Student: The target is globin CTT-X from Chironomus thummi thummi.

Target sequence: DPEWHTLDAHEVEQVQATWKAVSHDEVEILYTVFKAHPDIMAKFPKFAGKDLEAIKDTADFAVHASRIIGFFGEYVTLLGSSGNQAAIRTLLHDLGVFHKTRGITKAQFGEFRETMTAYLKGHNKWNADISHSWDDAFDKAFSVIFEVLES

Starting binder: GGDDAADLAELRRELRRIFRRLAASGGIDHVGAVLALHRLADRFADNPDAQALIEDFRQFMLDFLPEFGWYPIEPVSAEAAERLLDEFFNR

In silico complex, binder last:
Amino acid sequence: DPEWHTLDAHEVEQVQATWKAVSHDEVEILYTVFKAHPDIMAKFPKFAGKDLEAIKDTADFAVHASRIIGFFGEYVTLLGSSGNQAAIRTLLHDLGVFHKTRGITKAQFGEFRETMTAYLKGHNKWNADISHSWDDAFDKAFSVIFEVLES
Amino acid sequence: GGDDAADLAELRRELRRIFRRLAASGGIDHVGAVLALHRLADRFADNPDAQALIEDFRQFMLDFLPEFGWYPIEPVSAEAAERLLDEFFNR
């Protein structure tokens, strides 16, 4: 099970630097997630059952990508600020509550993690240190989110 | 305390400001709202009534998350926001 913990400064630096390389790609990241995992796309009322290629360039898709991937970027940003741990936990709790009401599963969060990790790896020089730092970042977030999903 | 009563009055004003920004942004300012609530909790750490009010207010905001929507977000009118705030503080 993922556990709550505080990333050290080196891990935060690696996560933030590698995120910066893709932080402007919100639409492409969400598209990549939906393409790889149609079961995730099916959970979005505005997009369920539609042709992904047709919706990719729409304003609605851009707004959703900005919110979803943008929140992920906010999480990464907050990791670098000392004293934010309680606020981070609250935000992750609220995210968990929201996704539980939509019937999002632990497996689907795992699918997002898998796709995001692959995307990051494809857009950065990558090594075991960076991989471990991202594992810690995801484990931290999932520790709270999964606790809410299972409640 | 009299300091406690002044603290709660100030806290209520700050909570109204937080919700007004959240409502006007259609929920986009959720991260900012959570950060602001935690700063208020730290500021009033020695005031149990303030802590209880902050927690109640957090639940009030969470109860309306689907209405504000993380996706899609629909702004709440200023009039509706004030009505919700009045109902919360007069509970």

All structures and binding outcomes here are computed, not measured.

Would V34S/Y71D likely compromise the binder's hold on the target?

Tutor: Yes, likely severely. In the starting design, our template, binder Val34 on helix 2 rests against target Ala87, Thr90 and Leu91, while loop residue Tyr71 meets target Phe44, His64, Phe98 and Arg102. Smaller, more polar side chains probably suit these largely nonpolar contacts poorly, but the variant has no reliable pose, and neither change is isolated.

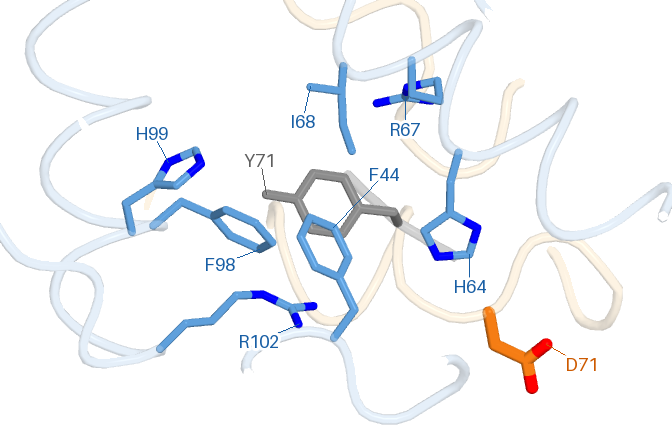
Y71D, with the variant overlaid on the template's pose, near target Phe44, His64 and Phe98 (old side chain gray, new orange, target residues blue). In every panel, a dashed line is a polar contact in that particular model; the description keeps to bonds found in a majority of the models.

Student: Rate L35T as positive, negative or null for affinity.

Tutor: Negative, the prediction says. Binder Leu35, on helix 2, touches target Leu78. Threonine is shorter and carries a hydroxyl, so it may cover that leucine less well, though its placement is uncertain.

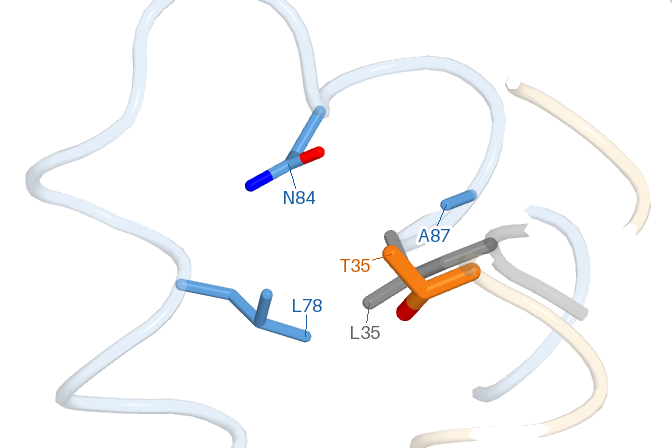
L35T beside target Leu78, Asn84 and Ala87.

Student: Briefly: V34L/Y71W and binding?

Tutor: Predicted to impair it greatly. Both side chains grow while keeping their chemical character, and no dependable pose emerges. Since shrinking the same pair also fares badly, I infer that at least one site needs a particular shape.

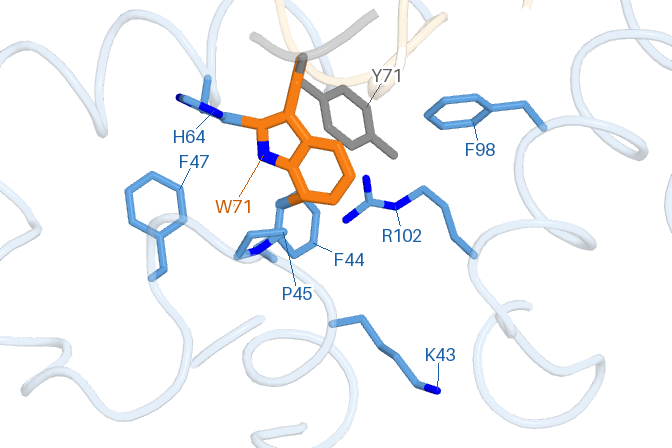
Y71W near target Phe44, His64 and Phe98.

Student: Tell me what H38G/I73H does to affinity for the target.

Tutor: It lowers predicted affinity sharply. Binder His38, on helix 2, lies against target Ala86 and Ala87 and hydrogen-bonds to Thr90, whereas loop residue Ile73 only grazes target Arg67. Glycine has no side chain for those contacts and may loosen the helix, but the pose is unresolved and either change could contribute.

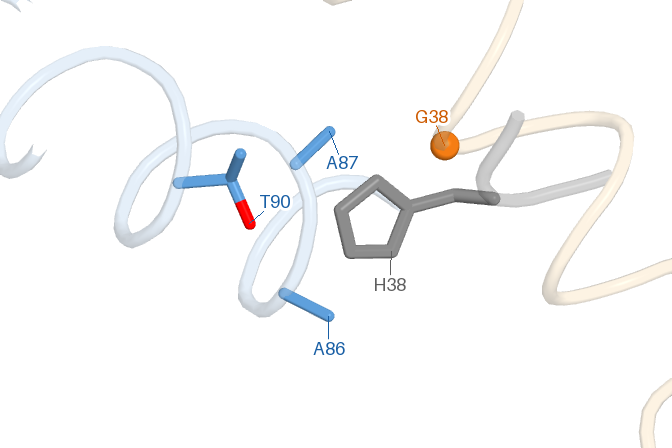
H38G beside target Ala86, Ala87 and Thr90.

Student: Would L35A/R58L/W70E likely compromise the hold?

Tutor: Yes, a large loss is expected. Besides Leu35's contact, the template has a salt bridge from Arg58, on helix 3, to target Asp94, and loop residue Trp70 leans on target Phe98. This trial strips away the chemistry behind all three, and the variant cannot be placed with confidence.

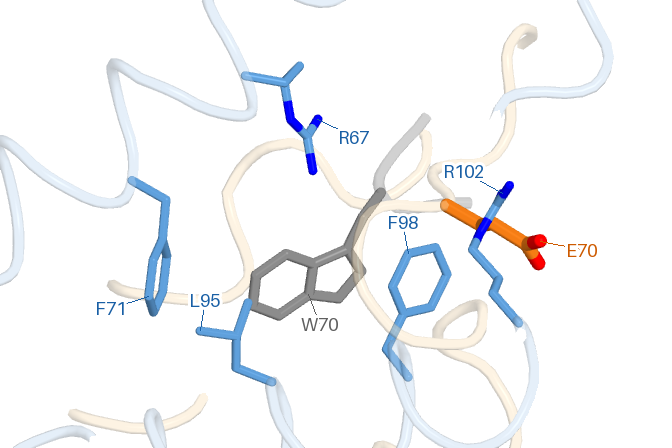
W70E, overlaid on the template's pose, near target Arg67, Phe98 and Arg102.

Student: How would you rate G26A/H30Y/L62D for affinity?

Tutor: Negative, as modelled. Binder Gly26, in a loop, brushes target Arg67. His30, on helix 2, hydrogen-bonds to target Asp94, which Leu62 on helix 3 also touches. An aspartate at 62 might repel Asp94, but with three changes and no trustworthy pose, that is conjecture.

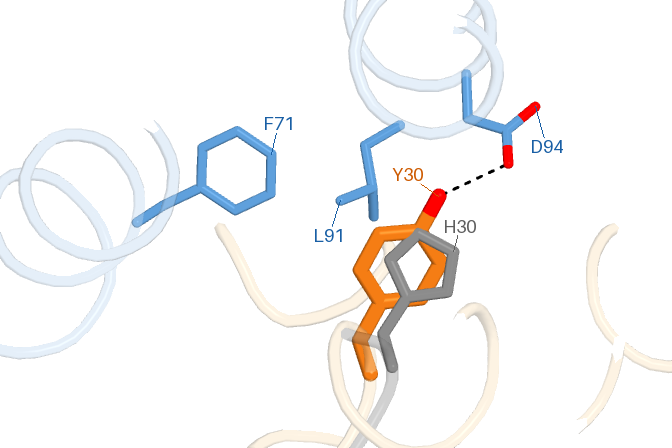
H30Y near target Phe71, Leu91 and Asp94.

Student: In brief, H38L and binding?

Tutor: Computed to impair it badly, with no settled pose. This trial isolates binder His38. Leucine suits helices and offers nonpolar surface, but cannot hydrogen-bond to target Thr90, which suggests that histidine's polar ring matters here.

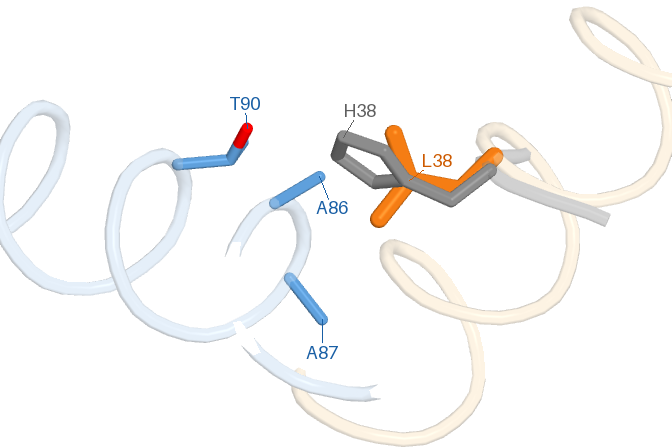
H38L beside target Ala86, Ala87 and Thr90.

Student: What does H30Y/L35V do to affinity?

Tutor: It raises predicted affinity greatly, and becomes the template. Binder Tyr30 keeps the hydrogen bond to target Asp94 and adds packing against Leu91, while Val35 only skims target Leu78 and Ala87. Elsewhere, binder Glu67 gains target Phe98 and binder Phe68 gains target Phe71 and Asp94, although binder Tyr71 leaves target Arg102.

Tyrosine plausibly suits a spot where a carboxylate borders a leucine, but neither change is tried alone. The earlier loss involving H30Y may therefore reflect its companions.

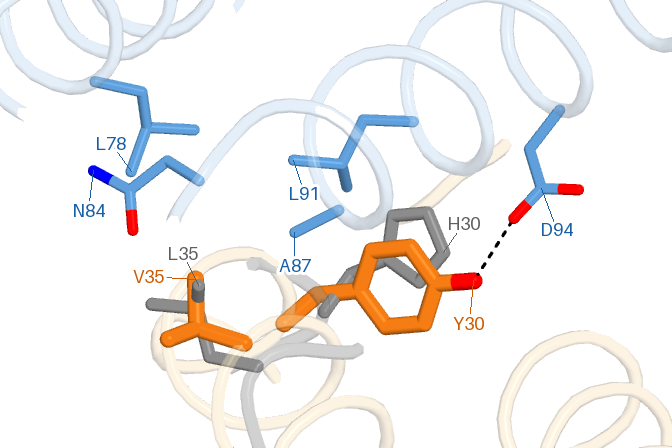
H30Y/L35V with target Leu78, Ala87, Leu91 and Asp94.

Student: Would L62F likely compromise the hold?

Tutor: Unlikely; the hold is predicted to tighten, and the change joins the template. Binder Phe62 keeps leucine's contact with target Asp94 and also reaches Val97. Its broader ring probably covers more nonpolar surface.

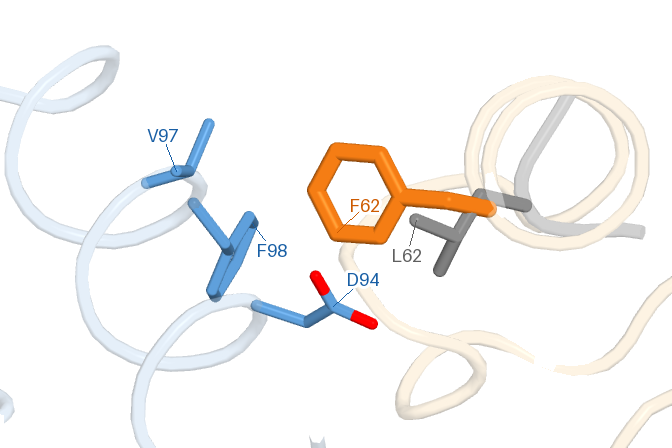
L62F beside target Asp94, Val97 and Phe98.

Student: Rate I28G/P66E/P72A as positive, negative or null.

Tutor: Positive, by prediction, so all three enter the template. On helix 3, binder Pro66 has no lasting target contact, whereas Glu66 forms a salt bridge with target Arg102. Gly28, on helix 2, gives up most of isoleucine's contact with target Arg67, and loop residue Ala72 only grazes target Val63, where proline packed.

Meanwhile, binder Ser25 and Gly26 gain backbone hydrogen bonds to Arg67, and Val35 settles against target Leu78. Some contacts go, including binder His38's bond to the target Ala86 backbone. The new interactions may outweigh the losses, but the credit cannot be divided.

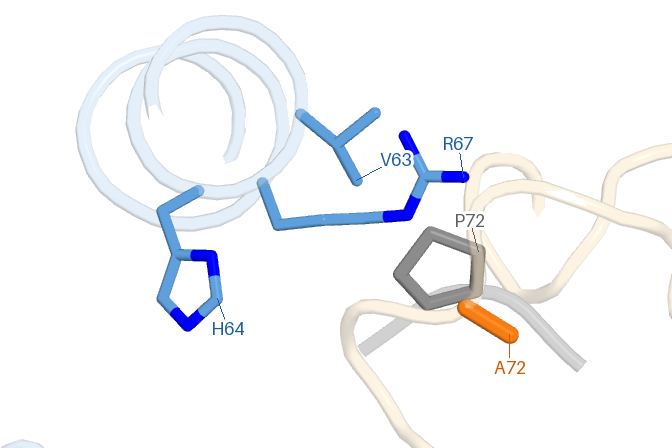
P72A near target Val63, His64 and Arg67.

Student: Briefly: A36R/W70D/I73D and binding?

Tutor: Expected to impair it heavily. Binder position 36, on helix 2, makes no stable target contact either way. Asp70 trades tryptophan's packing on target Phe98 and backbone bond to Arg67 for a salt bridge with Arg102. Asp73 trades packing on target Ala59 and Asp60 for a bridge to Lys46, while sitting near Asp60's like charge. Binder Ser25 also loses its bond. New salt bridges apparently fail to repay these costs.

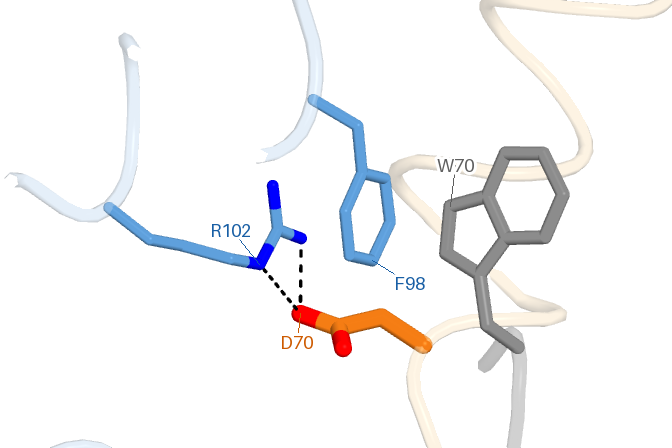
W70D with target Phe98 and Arg102.

Student: Tell me what R58H/I73D does to affinity.

Tutor: It leaves predicted affinity about unchanged, so the template stays. Binder His58 still touches target Thr90 and replaces the salt bridge to Asp94 with packing and a hydrogen bond. Asp73 now lies against target Val63, and a backbone bond to target Arg67 passes from binder Ser25 to Ala72. I73D thus seems tolerable here, unless the two changes offset each other.

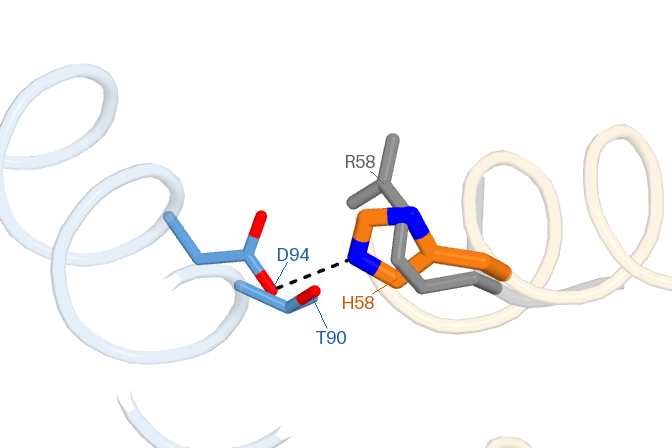
R58H beside target Thr90 and Asp94.

Student: Would G26N/R58Q/E66I likely compromise the hold?

Tutor: Yes, the modelled hold weakens. Binder Asn26 preserves the backbone bond to target Arg67, but Gln58 and Ile66 lose the salt bridges to target Asp94 and Arg102. Ile66 finds target Phe98, and binder Trp70 adds target Phe71 and Leu95. The extra packing seemingly cannot replace the charge pairs, although other contacts also slip.

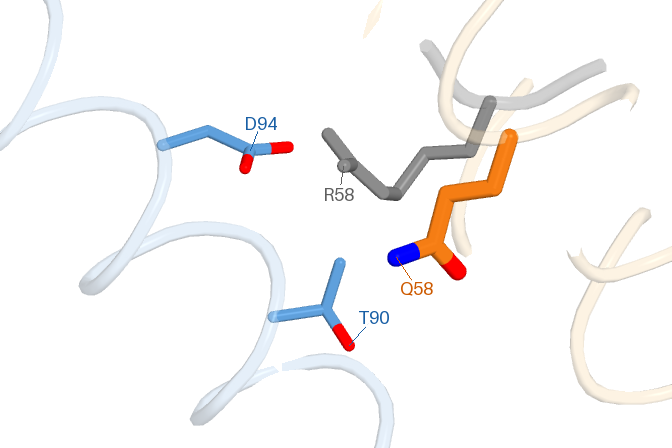
R58Q beside target Thr90 and Asp94.

Student: Is G28Y/V35T/Y71R positive, negative or null for affinity?

Tutor: Strongly negative, in the prediction. Binder Tyr28 gains packing on target Arg67, but Thr35 scarcely reaches target Leu78. Arg71 makes a backbone bond to Arg67 in place of tyrosine's packing against target His64, Arg67, Ile68 and Phe98. Lost nonpolar contact at either site is a plausible cause.

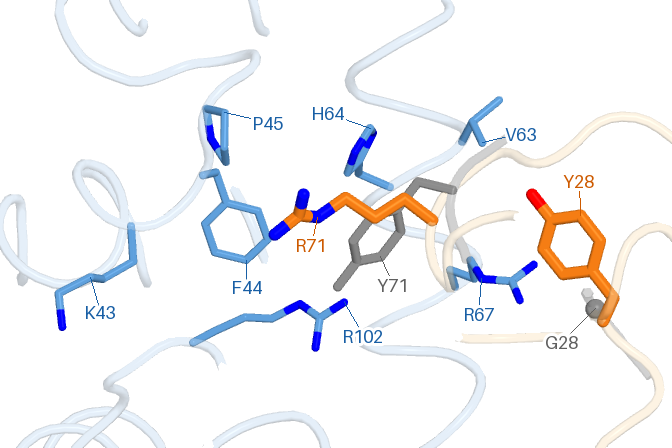
G28Y/Y71R near target Phe44, His64, Arg67 and Arg102.

Student: In short, Y71L and binding?

Tutor: Predicted to impair it. Binder Leu71 retains target His64 and Arg67 but misses Ile68 and Phe98. Among other shifts, binder Phe62 also loses Phe98. Hydrophobicity alone appears insufficient without tyrosine's reach and flat ring.

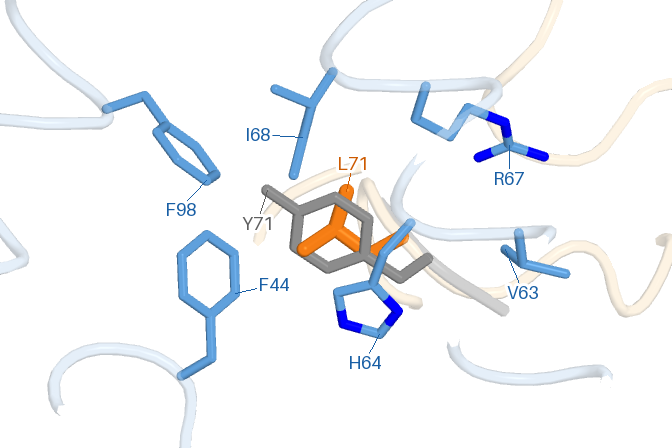
Y71L among target His64, Arg67, Ile68 and Phe98.

Student: Which design comes out best overall?

Tutor: The template carrying I28G/H30Y/L35V/L62F/P66E/P72A. It is predicted to bind far better than the start, with a confidently modelled interface.

Its sequence: GGDDAADLAELRRELRRIFRRLAASGGGDYVGAVVALHRLADRFADNPDAQALIEDFRQFMFDFLEEFGWYAIEPVSAEAAERLLDEFFNR

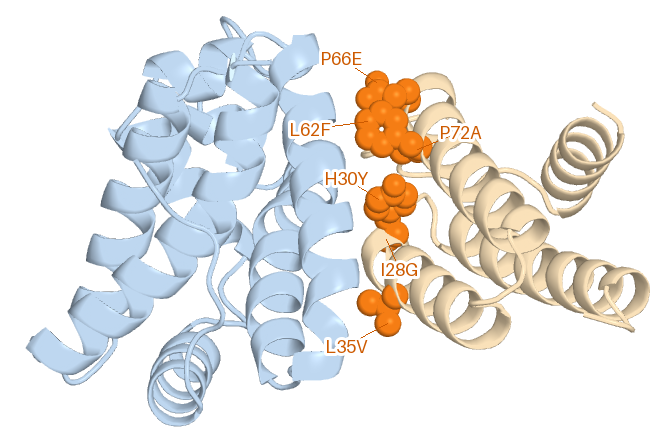
The final complex, with the target pale blue, the binder pale orange and side chains that differ from the start as orange spheres.

Student: What does this target want from a binder?

Tutor: The predictions favor nonpolar packing with well-placed polar partners. On binder helix 2, valines at 31, 34 and 35 cover target Phe71, Leu78 and Leu91, flanked by rings that can hydrogen-bond: Tyr30 to target Asp94 and His38 to target Thr90.

On helix 3, they favor phenylalanine at 62 against target Val97 and Phe98, an acid at 66 facing target Arg102, and a partner for Asp94 at 58, either arginine or perhaps histidine. In the loop, aromatic Trp70 and Tyr71 gather around Phe98, while the binder backbone at 25, 26 and 70 engages target Arg67.

Single changes argue against leucine at binder positions 38 or 71 and threonine at 35. Combined changes suggest, less firmly, avoiding a resized Val34, charges at 62, 70 or 71, and the loss of both salt bridges.